Fitting an antibody to a DUF4327 protein

A site that mixes exposed hydrophobic side chains with acids and lysines asks a binder to cover the former without stranding the charges beside them. The DUF4327 domain-containing protein from Pleurocapsales presents such a surface, spread over helices and loops. None of the binders described here has been made or assayed, and all structures and binding effects are predictions.

Target sequence: MTNQVAHPMVKFQRKLSSLVSSKAIKPNDPLWKLALLYGDDWAFWKKELLDFGFTMQDPVSEVLLVEAWDEE

Starting antibody Fv: VH: EVQLVQSGAEVKKPGSSVKVSCKASGGTLKGSIISWVRQAPGQGLEWMGVINLIKRSTNYAQKFQGRVTITADESTSTAYMELSSLRSEDTAVYYCARAQRRGTVIDSWGQGTLVTVSS VL: NFMLTQPHSVSESPGKTVTISCTRSSGSIRDNDVQWYQQRPGSAPTTVIYENNKRPSGVPDRFSGSIDSSSNSASLTISGLKTEDEADYYCQSLEDLNWLLVFGGGTKLTVL

A model of the two together, with the target as the first chain:
């Protein structure tokens, strides 16, 4: 049995869920608004989002609806 | 290695529709991002659109918006592309193309399906 | 939106080296990774380079990729040319505003 490290997007999604719960961001906020929160780290997360087919105008809620990030 | 097996060649009349299938053999389409790309005789590759089975969305090139529909049936591991209102310039080989790890990078191509549109 | 422009054809002798260019018309070539596909006559394309310079398993190391910001282009380089390398080659990148895959026009490589 092989242990796997969770895909980085799992942690990212969990962080977004927390930010929505605390009302720091809204579910309908476009993803580009996250640049203000992530600073220098945003280039990495923007690339991950684009690799999964998101655009920067997509709402945060679309990321929250993803059920699995790393399929076989 | 997953292989993408497409349905056979079709001959169609102008104004009709075609639906091409793309089945994953030896695996699943789950978590895949599947593009459709066509190639007219003697021409280059033209991207038509995508179905994203992670985001659960579709996106189409503007040229095909309103004429193309891309769907998937995960229970049969099959993606479909339907192109309506066919014209002679739609004569092409149609490929399905899968990305599993990065949606911008195709890692598997189907064998292609020739669609001929003639009177 | 941007276009990727490739030469229509290139030719070179067996054992020599050829470079195929892929020039991006607007925005920076660095903004989105470049992939390269090989298509032999009568066959579906296969990936020979991804993420600018990486090779899939099974692709020989005589295939290499690079990008150049000053010319705003990507290049596929094939050294030690073999007759089996005779094919059409396509570059591809992402248009990230609308999430569209963009292909270059293709280059026919002839090995003489």
């Amino acid at each position: 049995m092989t242990n796997q490290v969770a895909h980085p997007m799992v942690k990212f999604q969990r962080k977004l869920s927390s930010l929505v719960s605390s009302k720091a961001i809204k579910p309908n906020d476009p993803l580009w608004k996250l640049a203000l929160l992530y600073g220098d780290d945003w280039a990495f997360w923007k690339k991950e989002l684009l690799d999964f087919g998101f655009t920067m105008q997509d709402p945060v809620s679309e990321v929250l609806l993803v059920e699995a990030w790393d399929e076989e | 290695e997953v292989q993408l097996v497409q349905s056979g060649a079709e001959v169609k009349k102008p104004g009709s529709s075609v639906k091409v299938s793309c089945k994953a053999s030896g695996g699943t389409l789950k978590g895949s991002i599947i593009s459709w790309v066509r190639q007219a005789p003697g021409q280059g590759l033209e991207w038509m659109g995508v179905i994203n089975l992670i985001k659960r969305s579709t996106n189409y090139a503007q040229k095909f918006q309103g004429r193309v529909t891309i769907t998937a049936d995960e229970s049969t591991s099959t993606a479909y592309m339907e192109l309506s209102s066919l014209r002679s310039e739609d004569t092409a080989v149609y490929y399905c193309a899968r990305a599993q790890r990065r949606g911008t990078v195709i890692d598997s191509w189907g064998q292609g399906t020739l669609v001929t549109v003639s009177s | 939106n941007f276009m990727l422009t490739q030469p229509h054809s290139v030719s070179e002798s067996p054992g020599k080296t050829v470079t195929i260019s892929c020039t991006r018309s607007s925005g920076s070539i660095r903004d989105n990774d470049v992939q390269w596909y090989q298509q032999r006559p009568g066959s579906a394309p296969t990936t020979v380079i991804y993420e600018n310079n990486k090779r899939p398993s099974g692709v020989p190391d005589r295939f290499s990729g690079s990008i150049d910001s000053s010319s705003n282009s990507a290049s596929l380089t094939i050294s030690g040319l073999k007759t089996e390398d005779e094919a059409d080659y396509y570059c591809q990148s992402l248009e990230d505003l609308n999430w569209l895959l963009v292909f270059g026009g293709g280059t026919k490589l002839t090995v003489l």

Residues are numbered sequentially along each chain. At the start, the heavy chain meets the target from Asp51 to Phe54 and reaches residues as far along as Glu71, while the light chain contacts target Lys47, Leu50, Gly53 and Thr55. This antibody is the first running best, and swaps are carried forward only when a design scores above the running best.

Design 1. Swapping heavy-chain lysine 55 to arginine is predicted to be neutral. Arginine keeps the salt bridges to target Asp58 and Glu62 and the contact with Phe54, while heavy-chain Asn52 takes over the hydrogen bond to the target Gly53 backbone. Either long, positive side chain appears to suit this acidic pair.

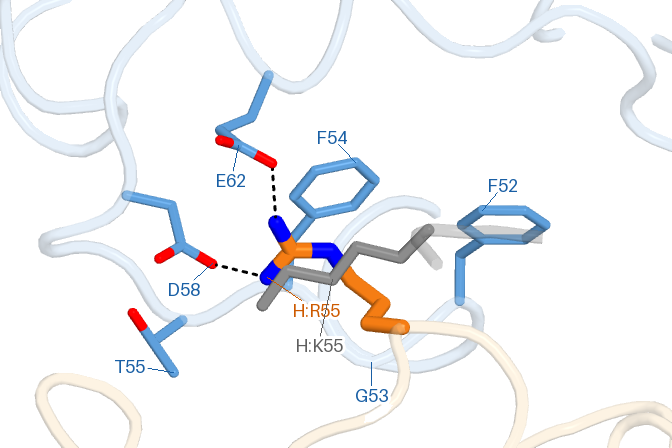
Heavy-chain lysine 55 (gray) to arginine (orange), with target residues including Phe54, Asp58 and Glu62 in blue. Each close-up shows one of several predicted models, with close polar atoms joined by dashes; only those that persist from model to model count as bonds in the text.

Design 2. With light-chain aspartate 96 changed to phenylalanine, the design scores far below the running best. Both side chains rest against target Leu50, so the contacts do not explain the loss. A hydrophobic neighbor alone is evidently no guarantee that an aromatic ring will help.

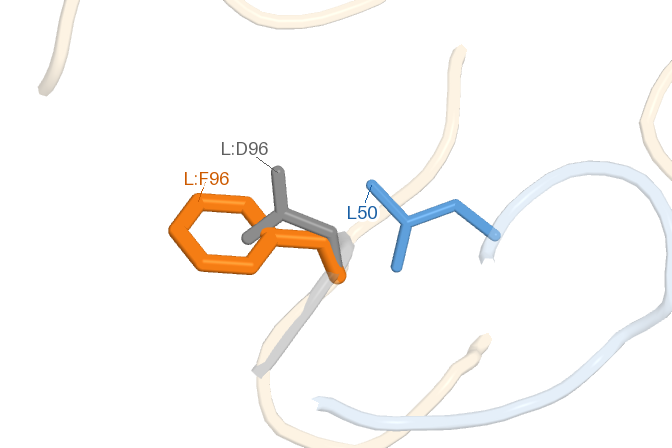
Light-chain aspartate 96 to phenylalanine, beside target Leu50.

Design 3. Heavy-chain glycine 103 to tyrosine brings a large predicted loss. Glycine makes a backbone-to-backbone hydrogen bond with target Asp51, whereas tyrosine only grazes Asp51 and Lys47. The ring probably hinders close approach, and new contacts, including a hydrogen bond from heavy-chain Thr104 to target Asp51, do not compensate.

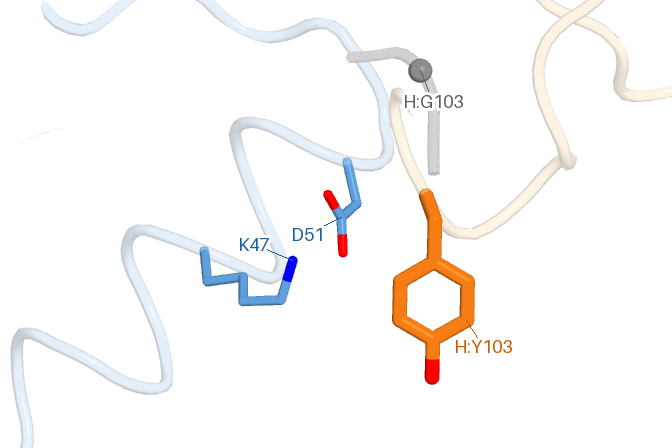
Heavy-chain glycine 103 to tyrosine near target Lys47 and Asp51, with the old binder overlaid on the new pose.

Design 4. Two heavy-chain swaps, glycine 31 to serine and glycine 103 to alanine, together score level with the running best. Ser31 makes fuller contact with target Glu71. Ala103 retains the backbone bond to target Asp51 and touches Phe52, which heavy-chain Ile33 releases. There seems to be room for a methyl group at position 103.

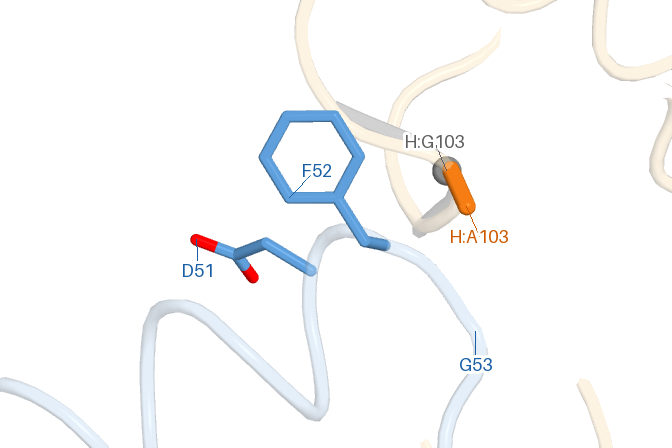
Heavy-chain glycine 103 to alanine, with target Asp51, Phe52 and Gly53.

Design 5. Changing heavy-chain isoleucine 54 to serine is expected neither to help nor to hurt. Isoleucine lies against target Phe52, Val66 and Trp69, while serine reaches only Phe52. The lost hydrophobic contacts may contribute little, or may be offset by new ones, such as a hydrogen bond from heavy-chain Thr104 to target Lys47.

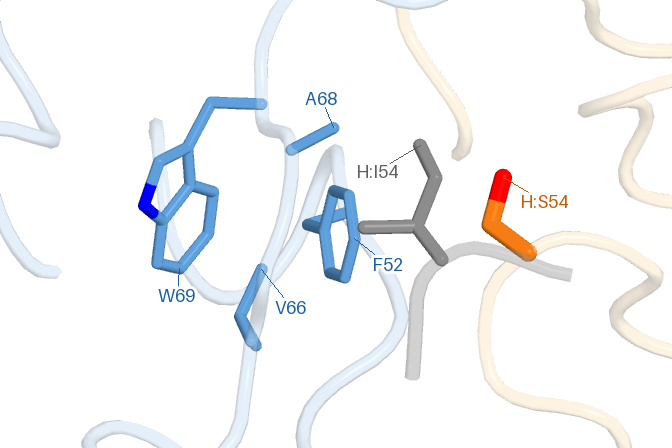
Heavy-chain isoleucine 54 to serine, facing target Phe52, Val66 and Trp69.

Design 6. Light-chain aspartate 33 to glutamate, combined with light-chain leucine 94 to glutamate, is predicted to be strongly deleterious. The Asp33 salt bridge to target Lys47 and the Leu94 contact with target Leu50 both disappear, and neither glutamate finds a lasting partner. Light-chain Trp99 also loses its hydrogen bond to the Leu50 backbone. Either swap could be responsible.

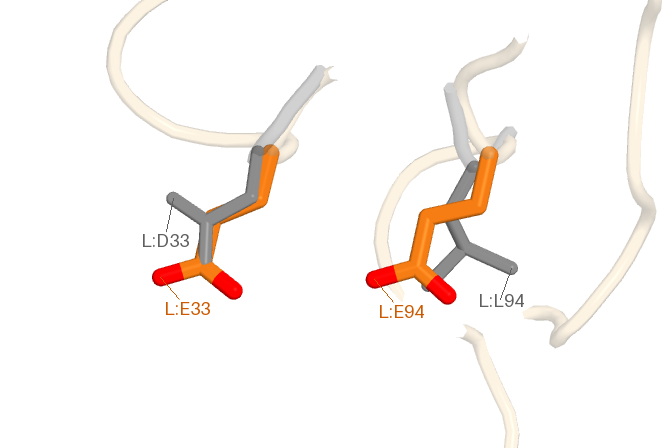
Light-chain aspartate 33 and leucine 94, each to glutamate, with the old binder overlaid on the new pose.

Design 7. Pairing heavy-chain glutamine 100 to arginine with heavy-chain glycine 103 to arginine gives a predicted loss. Arg100 brushes target Glu71 and Glu72, where glutamine has no stable contact. Arg103 keeps a hydrogen bond to target Asp51, adds a salt bridge to it and leans on Phe52. These apparently favorable contacts leave the result unexplained.

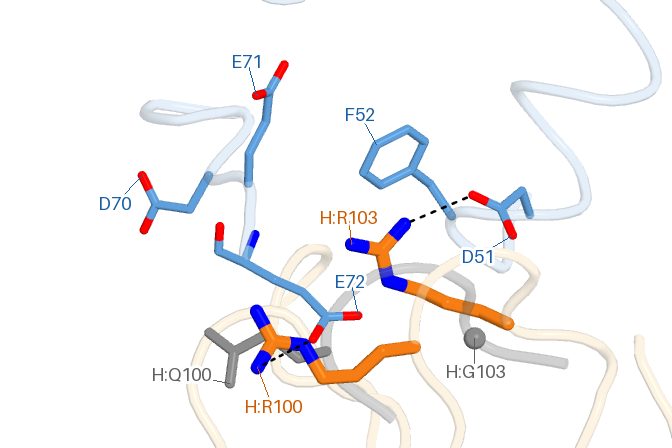
Heavy-chain glutamine 100 and glycine 103, each to arginine, with target Asp51, Phe52, Glu71 and Glu72.

Design 8. Heavy-chain glycine 103 to leucine scores below the running best. The backbone bond to target Asp51 survives, but the side chain adds no contact. Since alanine appears tolerated and tyrosine is very costly, crowding or backbone strain from the added bulk is a plausible cause.

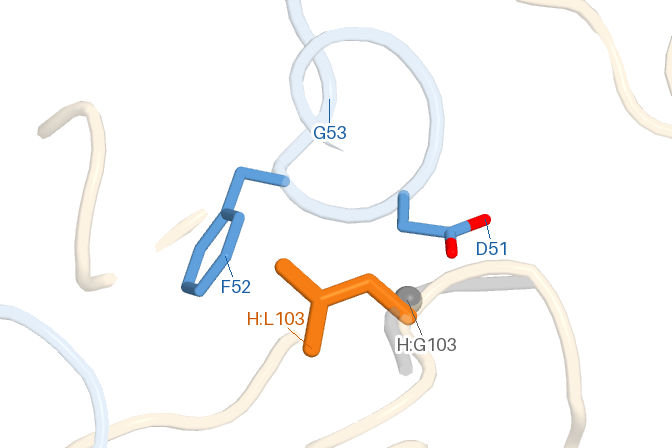
Heavy-chain glycine 103 to leucine, beside target Asp51, Phe52 and Gly53.

Design 9. Heavy-chain glycine 103 to asparagine, together with light-chain asparagine 98 to aspartate, is expected to hurt greatly. Before the swaps, Gly103 bonds to target Asp51 and Asn98 skims target Thr55. The variant cannot be placed reliably on the target, so its contacts are unknown and neither swap can be singled out.

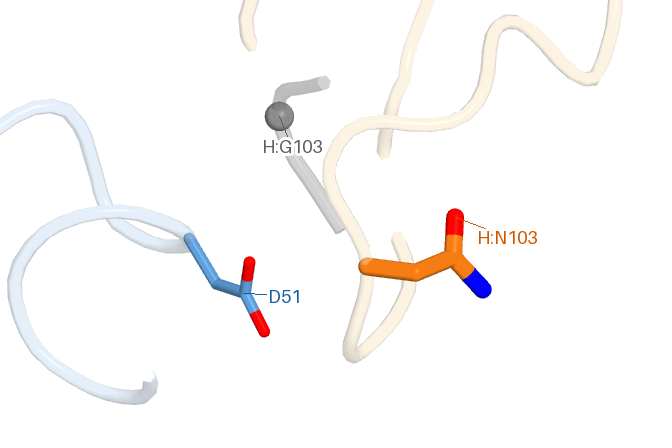
Heavy-chain glycine 103 to asparagine near target Asp51, with the variant overlaid on the earlier design's pose.

Design 10. Swapping heavy-chain isoleucine 33 to methionine and heavy-chain glutamine 100 to valine yields a predicted gain. Methionine, like isoleucine, sits against target Phe52, and valine adds only a glancing contact with target Glu71. Flexible methionine may fit the aromatic ring better, but the contacts change little and credit cannot be divided. Both swaps enter the running best.

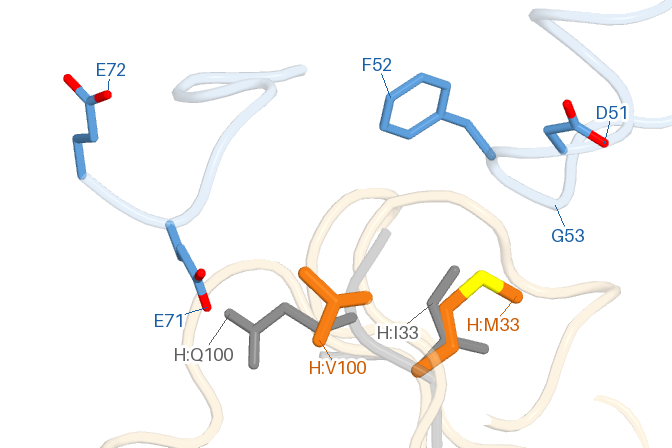
Heavy-chain isoleucine 33 to methionine and glutamine 100 to valine, with target residues including Phe52 and Glu71.

Design 11. A design carrying heavy-chain methionine 33 to glutamine and light-chain tryptophan 99 to tyrosine scores far below the new running best. Gln33 trades contact with target Phe52 for a hydrogen bond to the Asp51 backbone. Tyr99 still touches target Gly53 but lacks tryptophan's bond to the Leu50 backbone, and light-chain Leu94 leaves that leucine. Poorer coverage of the two hydrophobic target residues may underlie the combined loss.

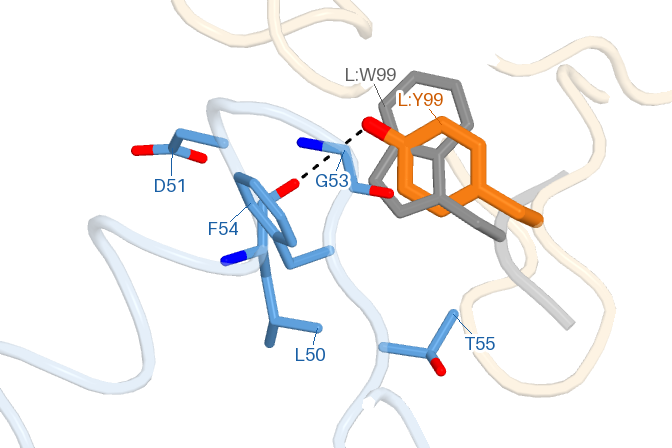
Light-chain tryptophan 99 to tyrosine, near target Leu50, Gly53 and Thr55.

Design 12. Heavy-chain lysine 55 to tryptophan is predicted to be highly deleterious. The ring contacts target Phe52, Phe54 and Val66 but forfeits the salt bridges to Asp58 and Glu62. Heavy-chain Met33 and Ile54 also lose hydrophobic contacts. Given the neutral result with arginine, this position probably favors a flexible cation over a broad, uncharged ring.

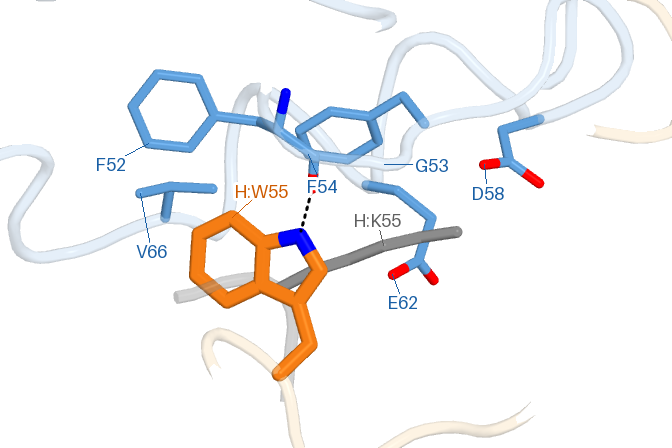
Heavy-chain lysine 55 to tryptophan, among target Phe52, Phe54, Asp58, Glu62 and Val66.

Design 13. Light-chain aspartate 96 to glutamate is predicted to be beneficial. Glutamate keeps the contact with target Leu50 and adds a salt bridge to Lys46. Its extra methylene probably puts the charge within easier reach, a pairing that phenylalanine cannot offer. Light-chain Glu51 also gains a salt bridge to target Lys47, although it approaches the like charge of target Asp51. The swap joins the running best.

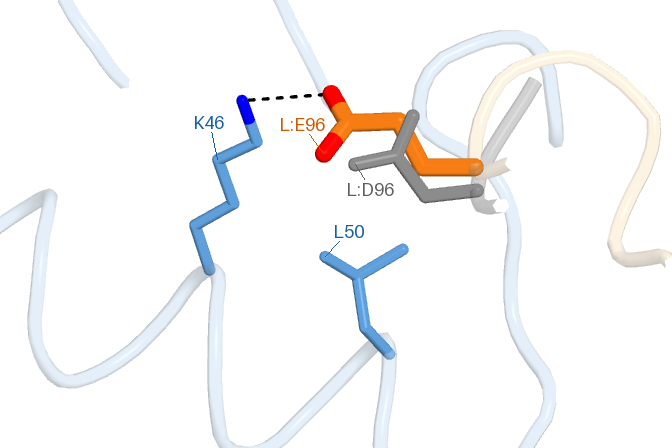
Light-chain aspartate 96 to glutamate, with target Lys46 and Leu50.

Design 14. Changing heavy-chain arginine 101 and heavy-chain glycine 103 both to tyrosine produces a large predicted loss. Position 101 has only marginal contacts before and after. Tyr103 presses against target Asp51 and Phe52 but loses the backbone bond, and heavy-chain Arg102 no longer rests on Asp51. This echoes design 3, though the swap at 101 may contribute.

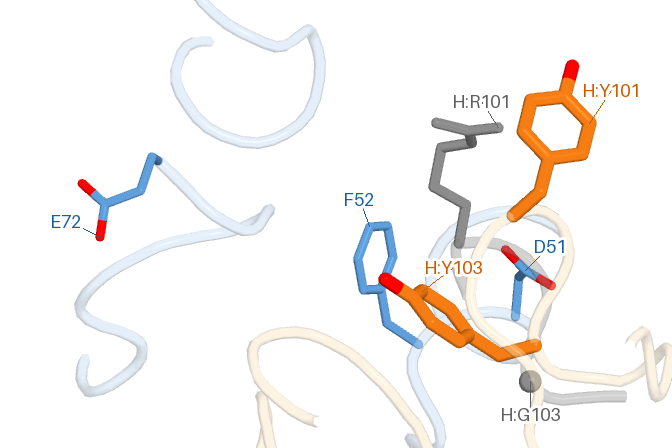
Heavy-chain arginine 101 and glycine 103, each to tyrosine, with target Asp51, Phe52 and Glu72.

Design 15. Light-chain tryptophan 99 to histidine scores far below the running best. The smaller ring keeps contact with target Gly53 but loses Thr55 and the bond to the Leu50 backbone. The antibody shifts, gaining salt bridges to target Glu67 while separating heavy-chain Gly103 from target Asp51 and light-chain Asp33 from target Lys47. Tryptophan therefore seems to help set the whole binding orientation.

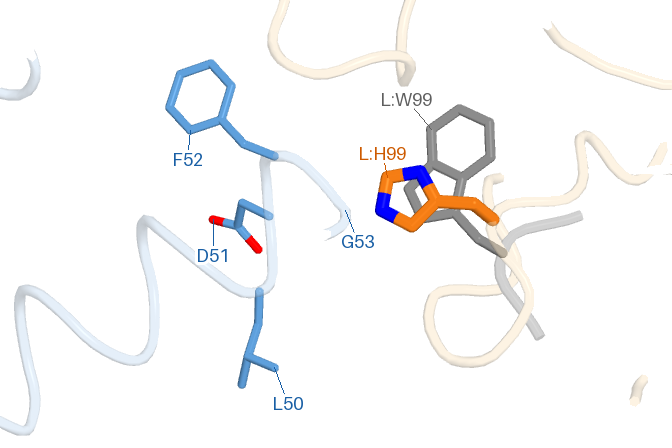
Light-chain tryptophan 99 to histidine near target Leu50 and Gly53, with the old binder overlaid on the new pose.

The overall best is design 13, which carries heavy-chain Met33 and Val100 and light-chain Glu96. It scores above the starting antibody, and its interface is predicted with confidence.

Final sequence: VH: EVQLVQSGAEVKKPGSSVKVSCKASGGTLKGSMISWVRQAPGQGLEWMGVINLIKRSTNYAQKFQGRVTITADESTSTAYMELSSLRSEDTAVYYCARAVRRGTVIDSWGQGTLVTVSS VL: NFMLTQPHSVSESPGKTVTISCTRSSGSIRDNDVQWYQQRPGSAPTTVIYENNKRPSGVPDRFSGSIDSSSNSASLTISGLKTEDEADYYCQSLEELNWLLVFGGGTKLTVL

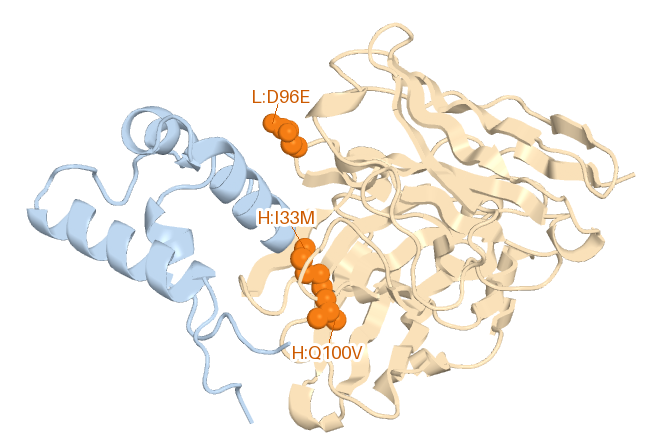
The final complex, with the target pale blue, the binder pale orange and side chains that differ from the start as orange spheres.

The predictions favor a binder that hydrogen-bonds to the target backbone from Leu50 to Gly53 and pairs the charges on either side. At the center, they call for tryptophan at light-chain 99 and glycine, or perhaps alanine, at heavy-chain 103. Heavy-chain Met33 against target Phe52 is favored in combination with heavy-chain Val100, while heavy-chain 54 accepts isoleucine or serine.

On one flank, lysine or arginine at heavy-chain 55 suits target Asp58 and Glu62. On the other, glutamate at light-chain 96 reaches target Lys46, and light-chain Asp33 and Leu94, changed only as a pair, are best left facing target Lys47 and Leu50. The predictions discourage larger side chains at heavy-chain 103, smaller rings at light-chain 99, and aromatic replacements for the charges at heavy-chain 55 and light-chain 96.